The target is a DUF603 domain-containing protein from Oscillospiraceae, and the binder is an antibody Fv. In the starting design, the heavy chain's first two CDR loops rest against a helical stretch of the target, while its third loop and one light-chain tyrosine meet a helix end and the adjoining loop. Every structure and binding outcome here is computed, not measured.

Target sequence: MKKHAELTASQIRYLIAIKRLYERQGSVRGADIARELKVSKASVHRMMDFFEQVQYVKRDCGKHIVLTDDGMGKALEYEKYSMELNKRLFHSELCDNIEETAICYFLANLSEEKLACLFPKEAGI

Starting design: VH: QVQLQQSGTELKKPGASVKISCKATGYNFTYYYTEWIKQRPGHGLEWIGEIDPFYDKINYNENFKGKATFTANTSSNTVYMQLSSLTSEDSAVYYCARGLGKVKFDYWGQGTLVTVSA VL: DIVMTQSQKFMSTSVGDRVSVTCKASQNIKNYLAWYQEKPGQSPKTLIYSASNRYSGVPDRFTGSASGTDFTLTITNVQSEDLAEYFCQQNDNKPLTFGGGTKLEIK

Binder residues carry H: or L: for the heavy or light chain, numbered sequentially along each. Target residues have no prefix.

H:N28 hydrogen-bonds to D69 through backbone, H:Y31 lies across D69, M72, G73 and L76, and H:Y32 touches M72. H:F54 and H:Y55 cover L76 and K80, with H:Y55 also hydrogen-bonding to E79. At the other patch, H:L100 meets Y22, H:V103 meets Q25, and H:K104 and L:Y49 contact G26. Each trial is compared with the parent sequence, the best design so far.

## Trial 1

Does binding rise after H:P53M/H:F54H/H:Y55V?

Prediction: No, it falls sharply. The variant has no reliable pose. Histidine is more polar than phenylalanine, and valine cannot reproduce tyrosine's hydrogen bond to E79, so the cover over L76 and K80 plausibly suffers. Losing the proline may also reshape CDR-H2.

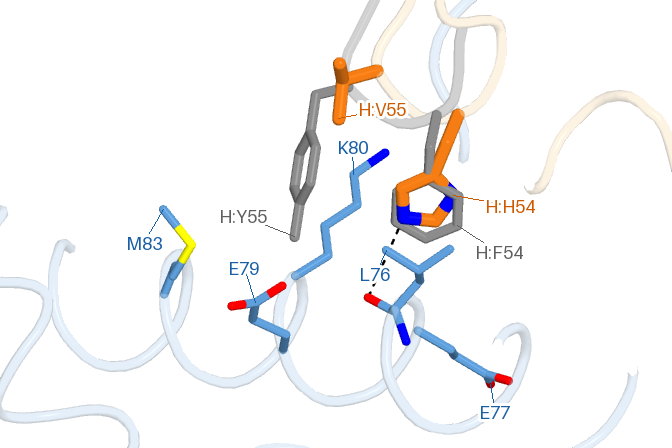
H:F54H and H:Y55V near L76, E79 and K80, with old side chains gray, new ones orange and target residues blue. Dashes in these pictures mark polar contacts in a single prediction; some don't hold up in repeat predictions, and the text doesn't count them.

## Trial 2

What happens to binding when the binder carries H:D52Y/H:G99M/L:I29V?

Prediction: It probably improves greatly. None of these positions had a steady target contact, and only H:Y52 now grazes E23 and L76. Removing a negative charge near E23 could help, but such slight contacts hardly explain the gain. All three replacements enter the parent sequence.

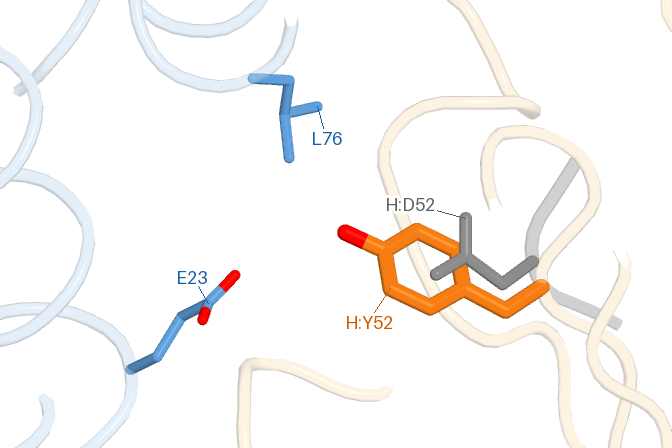
H:D52Y beside E23 and L76.

## Trial 3

Before we order H:Y55V/L:Y32W, does it hurt binding?

Prediction: Yes, binding suffers badly. No convincing pose emerges. In the parent, H:Y55 reaches L76, E79, K80 and M83, whereas L:Y32 only brushes R24. This second loss involving H:Y55V suggests valine is too short, though neither trial isolates it.

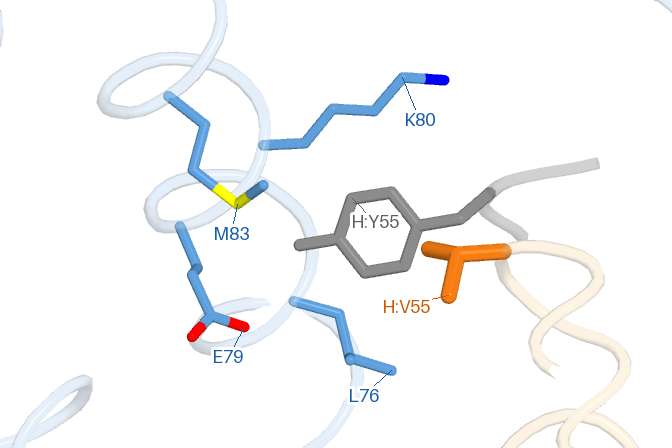
H:Y55V with L76, E79, K80 and M83.

## Trial 4

Do H:Y31N/H:L100Y/H:V103I raise binding?

Prediction: No, it drops steeply. H:N31 keeps M72 and L76 but loses G73, H:Y100 keeps Y22 but loses G26, and H:I103 only skims Y22 through G26. The hydrogen bonds from H:K102 to E23 and H:K104 to G26 also vanish, suggesting that bulkier side chains unseat CDR-H3.

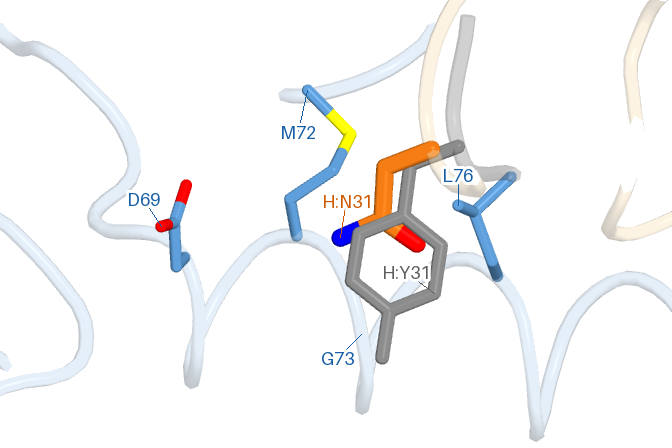
H:Y31N with D69, M72, G73 and L76.

## Trial 5

How does binding respond to H:Y31L/H:Y52D/L:N53D?

Prediction: It probably deteriorates severely. The model cannot place this variant confidently. Leucine lacks the flat ring that lay over M72, G73 and L76. The aspartates replace residues grazing E23, L76 and Q25, and may be unwelcome so close to acidic E23.

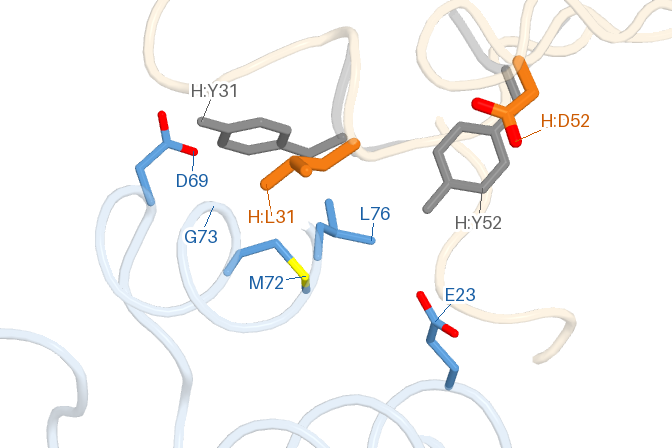
H:Y31L and H:Y52D overlaid on the parent's pose, near E23, M72, G73 and L76.

## Trial 6

Would H:Y32V/L:Y32Q/L:Y49H cost us binding?

Prediction: Yes, a great deal. The pose becomes uncertain. Three tyrosines disappear together: H:Y32 against M72, L:Y32 beside R24 and L:Y49 against G26. Reduced aromatic packing is a plausible cause, but we cannot apportion it.

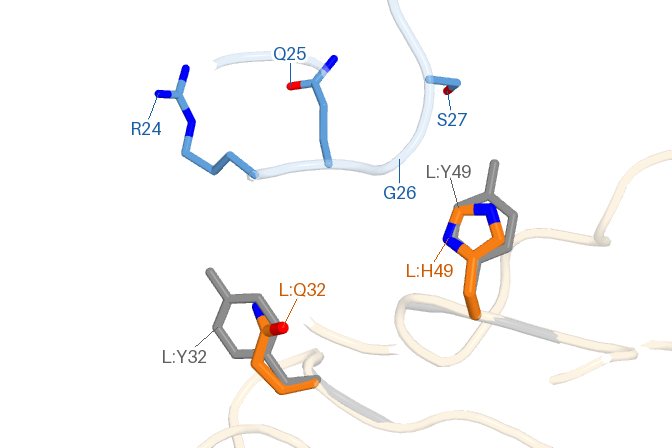
L:Y49H and L:Y32Q overlaid on the parent's pose, beside R24 through S27.

## Trial 7

Is binding stronger after H:Y32H/L:Y32N?

Prediction: No, it weakens. H:H32 no longer holds M72, and L:N32 loses the faint touch on R24. Methionine packs well against aromatic rings, and the smaller, more polar histidine may be a poorer partner than tyrosine.

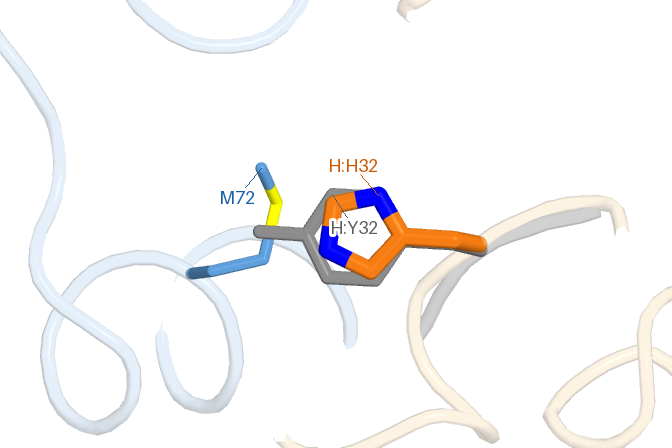
H:Y32H near M72.

## Trial 8

What do H:Y52H/H:V103I do to binding?

Prediction: It probably declines. H:H52 loses touch with E23 and L76, while H:I103 shifts from Q25 and G26 to R24 and Q25. H:Y55 gains a hydrogen bond to K19 but leaves K80 and M83, and H:K104 releases G26. Even modest replacements seem able to shift both patches.

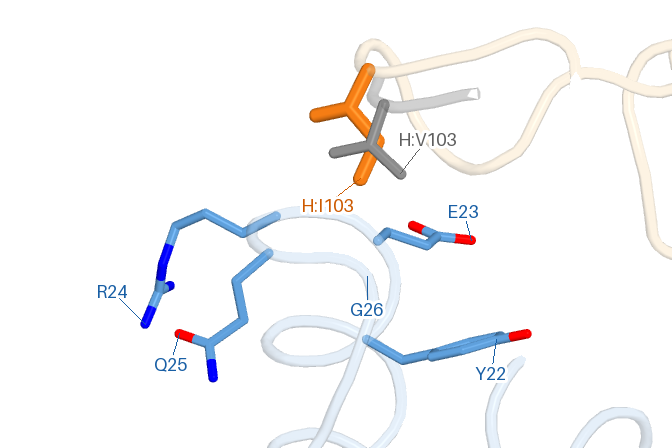
H:V103I beside Y22 through G26.

## Trial 9

If we order H:Y32I/H:D56H/L:Y49R, will binding suffer?

Prediction: Yes, heavily. No dependable pose is found. H:D56 only grazed I125, but the tyrosines rested on M72 and G26. Isoleucine may fit M72 poorly, and arginine brings positive charge toward the loop following R24. Either could contribute.

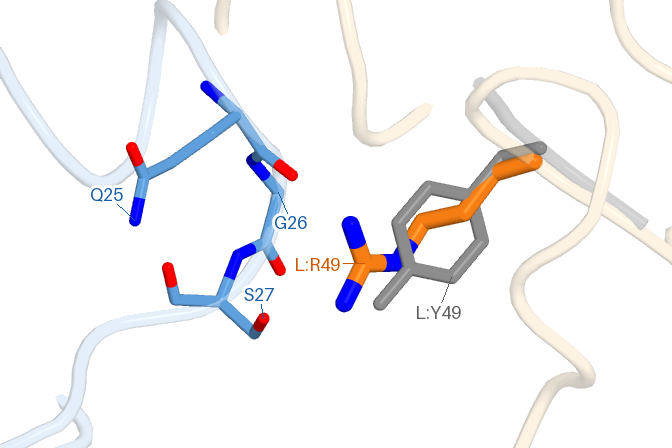
L:Y49R overlaid on the parent's pose, near Q25, G26 and S27.

## Trial 10

Does binding go up with H:K104A/L:K94Q?

Prediction: Yes, it rises. Alanine gives up the hydrogen bond to G26's backbone, and L:94 has no steady contact before or after. Elsewhere, H:Y32 gains packing on Y22, H:G101 gains a backbone hydrogen bond to Y22, and H:K102 packs against E23. CDR-H3 may settle better without the long lysine, although the replacements are not tested separately. Both join the parent sequence.

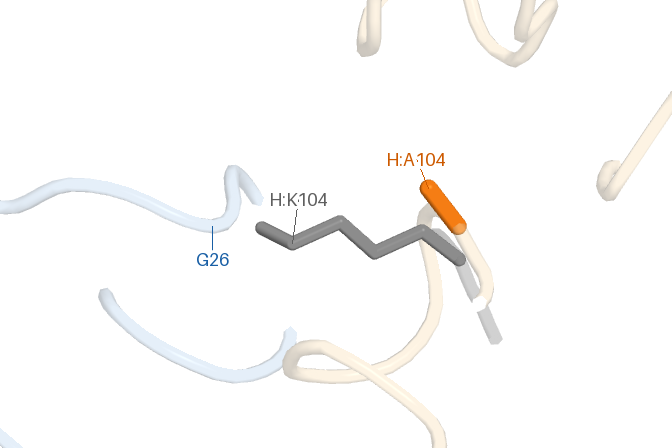
H:K104A near G26.

## Trial 11

What becomes of binding with H:K102R/H:F105L?

Prediction: It probably stays level. Arginine preserves the positive charge, the packing on E23 and the hydrogen bond between backbones, which needs no particular side chain. H:105 makes no steady target contact either way. The parent stays.

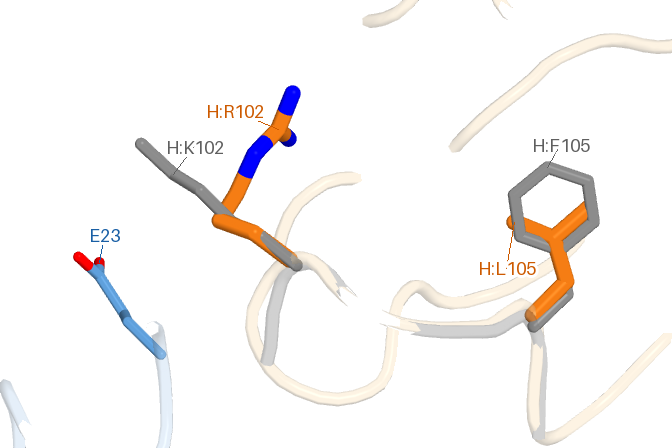
H:K102R and H:F105L, with E23.

## Trial 12

Is there a binding penalty for H:Y33P/H:K102R/H:D106N?

Prediction: No, it's essentially neutral. H:R102 keeps E23, and the other two positions lack steady contacts. H:Y32 and H:L100 leave Y22, and L:Y49 leaves G26. In possible compensation, H:R98 hydrogen-bonds to Y22, H:Y31 picks up D69 and H:Y55 picks up L76. These replacements are not kept.

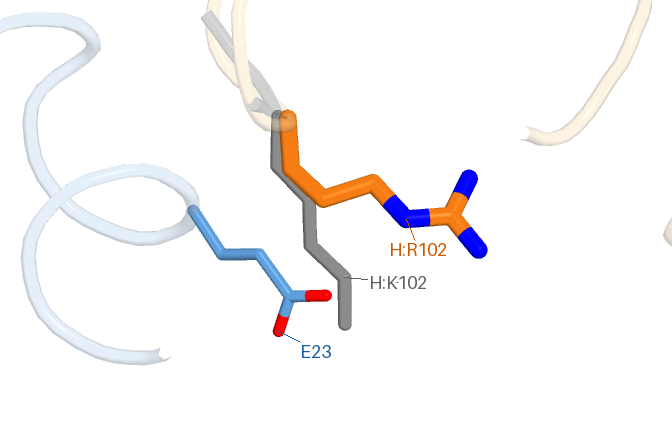
H:K102R next to E23.

## Trial 13

Does binding increase after H:Y27R/H:Y31K/H:L100I?

Prediction: No, it falls steeply. The variant has no trustworthy pose. H:Y27 only brushed D69, but H:Y31 covered a nonpolar patch that probably suits lysine poorly, even with acidic residues nearby. Isoleucine's different branching could also disturb H:L100's fit against Y22 and G26.

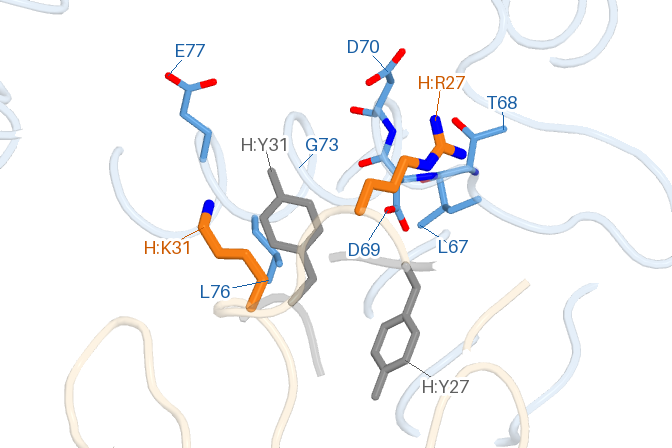
H:Y31K and H:Y27R overlaid on the parent's pose, near D69, G73 and L76.

## Trial 14

Where does binding go with H:Y31P/H:F54Y?

Prediction: It probably worsens markedly. H:Y54 retains L76 and K80, while H:P31 retains M72 and L76 but loses G73. The H:N28 hydrogen bond to D69 and the L:Y49 packing on G26 also disappear. Proline is the likelier cause, since it removes the aromatic ring and constrains CDR-H1.

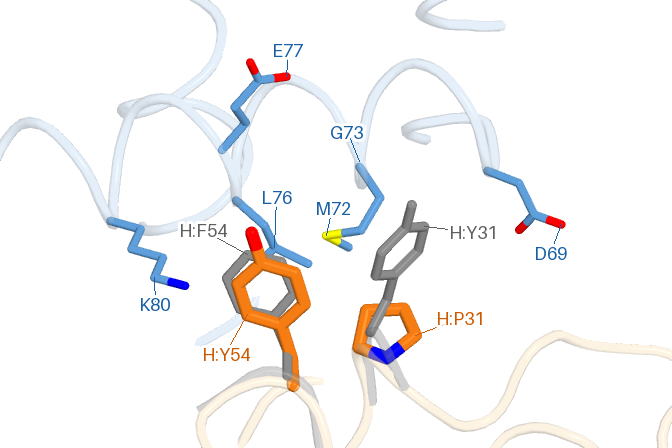
H:Y31P and H:F54Y with D69, M72, G73, L76 and K80.

## Trial 15

Before H:K102R/L:Y55F goes on the order sheet, does it harm binding?

Prediction: No, it makes little difference. Arginine again reproduces lysine's contacts with E23. L:55 has no steady target contact with or without its hydroxyl. We keep the parent.

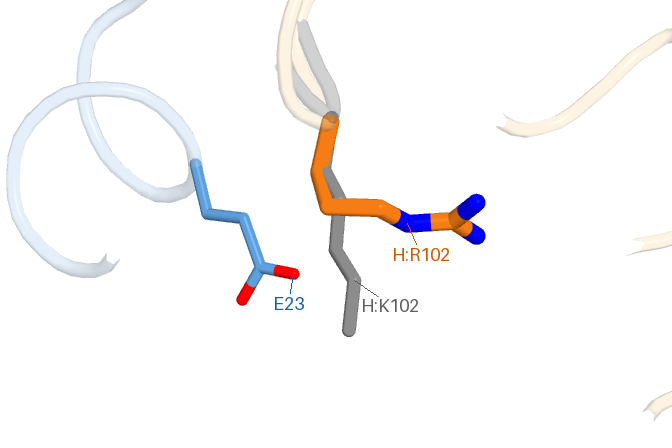
H:K102R alongside E23.

## Trial 16

Can H:Y52F/L:Y49N lift binding?

Prediction: No, it stays flat. H:F52 packs on L76, where tyrosine only grazed K19, E23 and L76, and H:F54 gains E77. L:N49 gives up G26 and a hydrogen bond to S27, merely brushing Q25. Gains and losses may cancel, or neither replacement may matter much. The parent is unchanged.

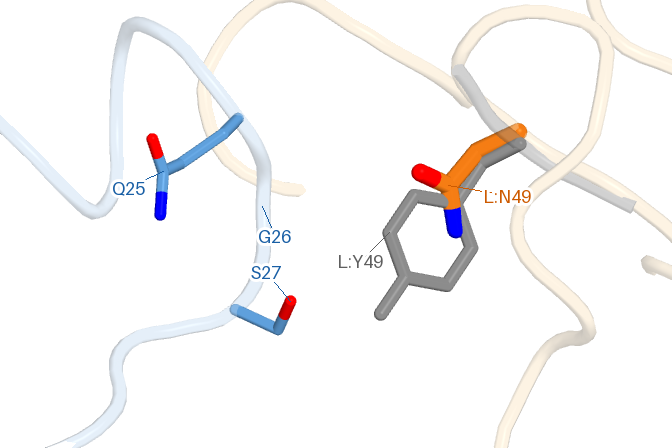
L:Y49N beside Q25, G26 and S27.

## Trial 17

What happens to binding with H:F105L/H:D106N/L:D92N?

Prediction: It probably holds steady. None of these positions contacts the target consistently, before or after, which may explain why losing a ring and two negative charges matters so little. The parent stays.

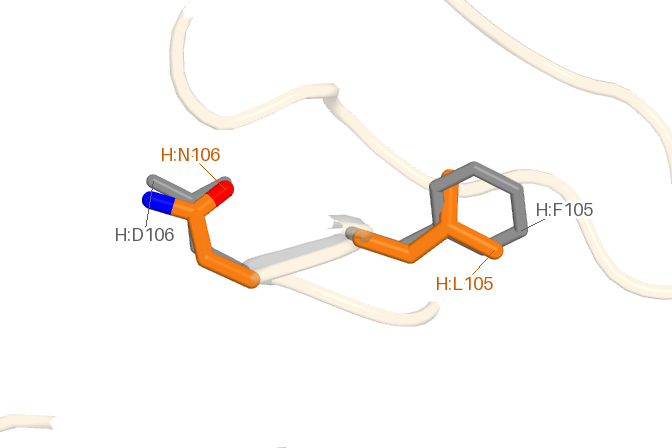
H:F105L and H:D106N, with no target residue close enough to draw.

## What this target wants

The best design comes from trial 10 and carries H:D52Y/H:G99M/H:K104A/L:I29V/L:K94Q. It is predicted to bind far better than the start, with a confidently modelled interface.

Final design: VH: QVQLQQSGTELKKPGASVKISCKATGYNFTYYYTEWIKQRPGHGLEWIGEIYPFYDKINYNENFKGKATFTANTSSNTVYMQLSSLTSEDSAVYYCARMLGKVAFDYWGQGTLVTVSA VL: DIVMTQSQKFMSTSVGDRVSVTCKASQNVKNYLAWYQEKPGQSPKTLIYSASNRYSGVPDRFTGSASGTDFTLTITNVQSEDLAEYFCQQNDNQPLTFGGGTKLEIK

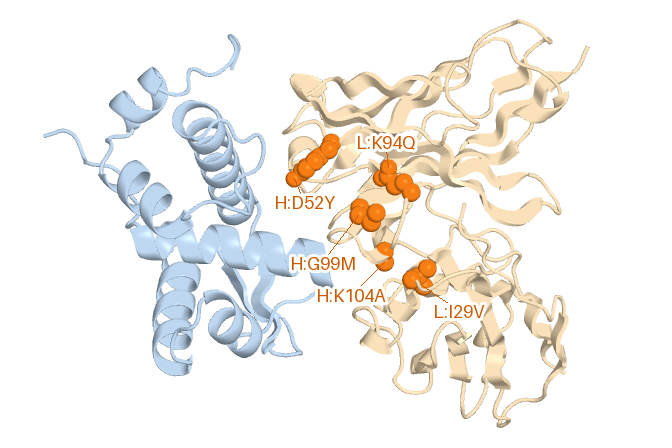
The final complex, with the target pale blue, the binder pale orange and side chains that differ from the start as orange spheres.

The predictions favor aromatic rings along the target's helix: H:Y31 over M72, G73 and L76, H:Y32 against M72 and Y22, H:F54 on L76 and K80, and H:Y55 on K80 and M83 with its hydrogen bond to E79. H:N28 adds a backbone hydrogen bond to D69. At H:52, they favor tyrosine or phenylalanine over aspartate or histidine.

Around Y22 through G26, they favor a closely fitted CDR-H3, with modest nonpolar side chains at H:L100 and H:V103, backbone hydrogen bonds from H:G101 and H:K102, and a small H:A104. Lysine and arginine both suit H:102. L:Y49 contacts G26 and S27, though a variant with asparagine there holds level. H:D56 sits near the like-charged E122, a possible repulsion that no trial isolates.

The predictions argue against stripping the rings from H:31, H:32 or H:55, or enlarging H:100 or H:103. Because every trial combines replacements, these position-by-position preferences remain inferences.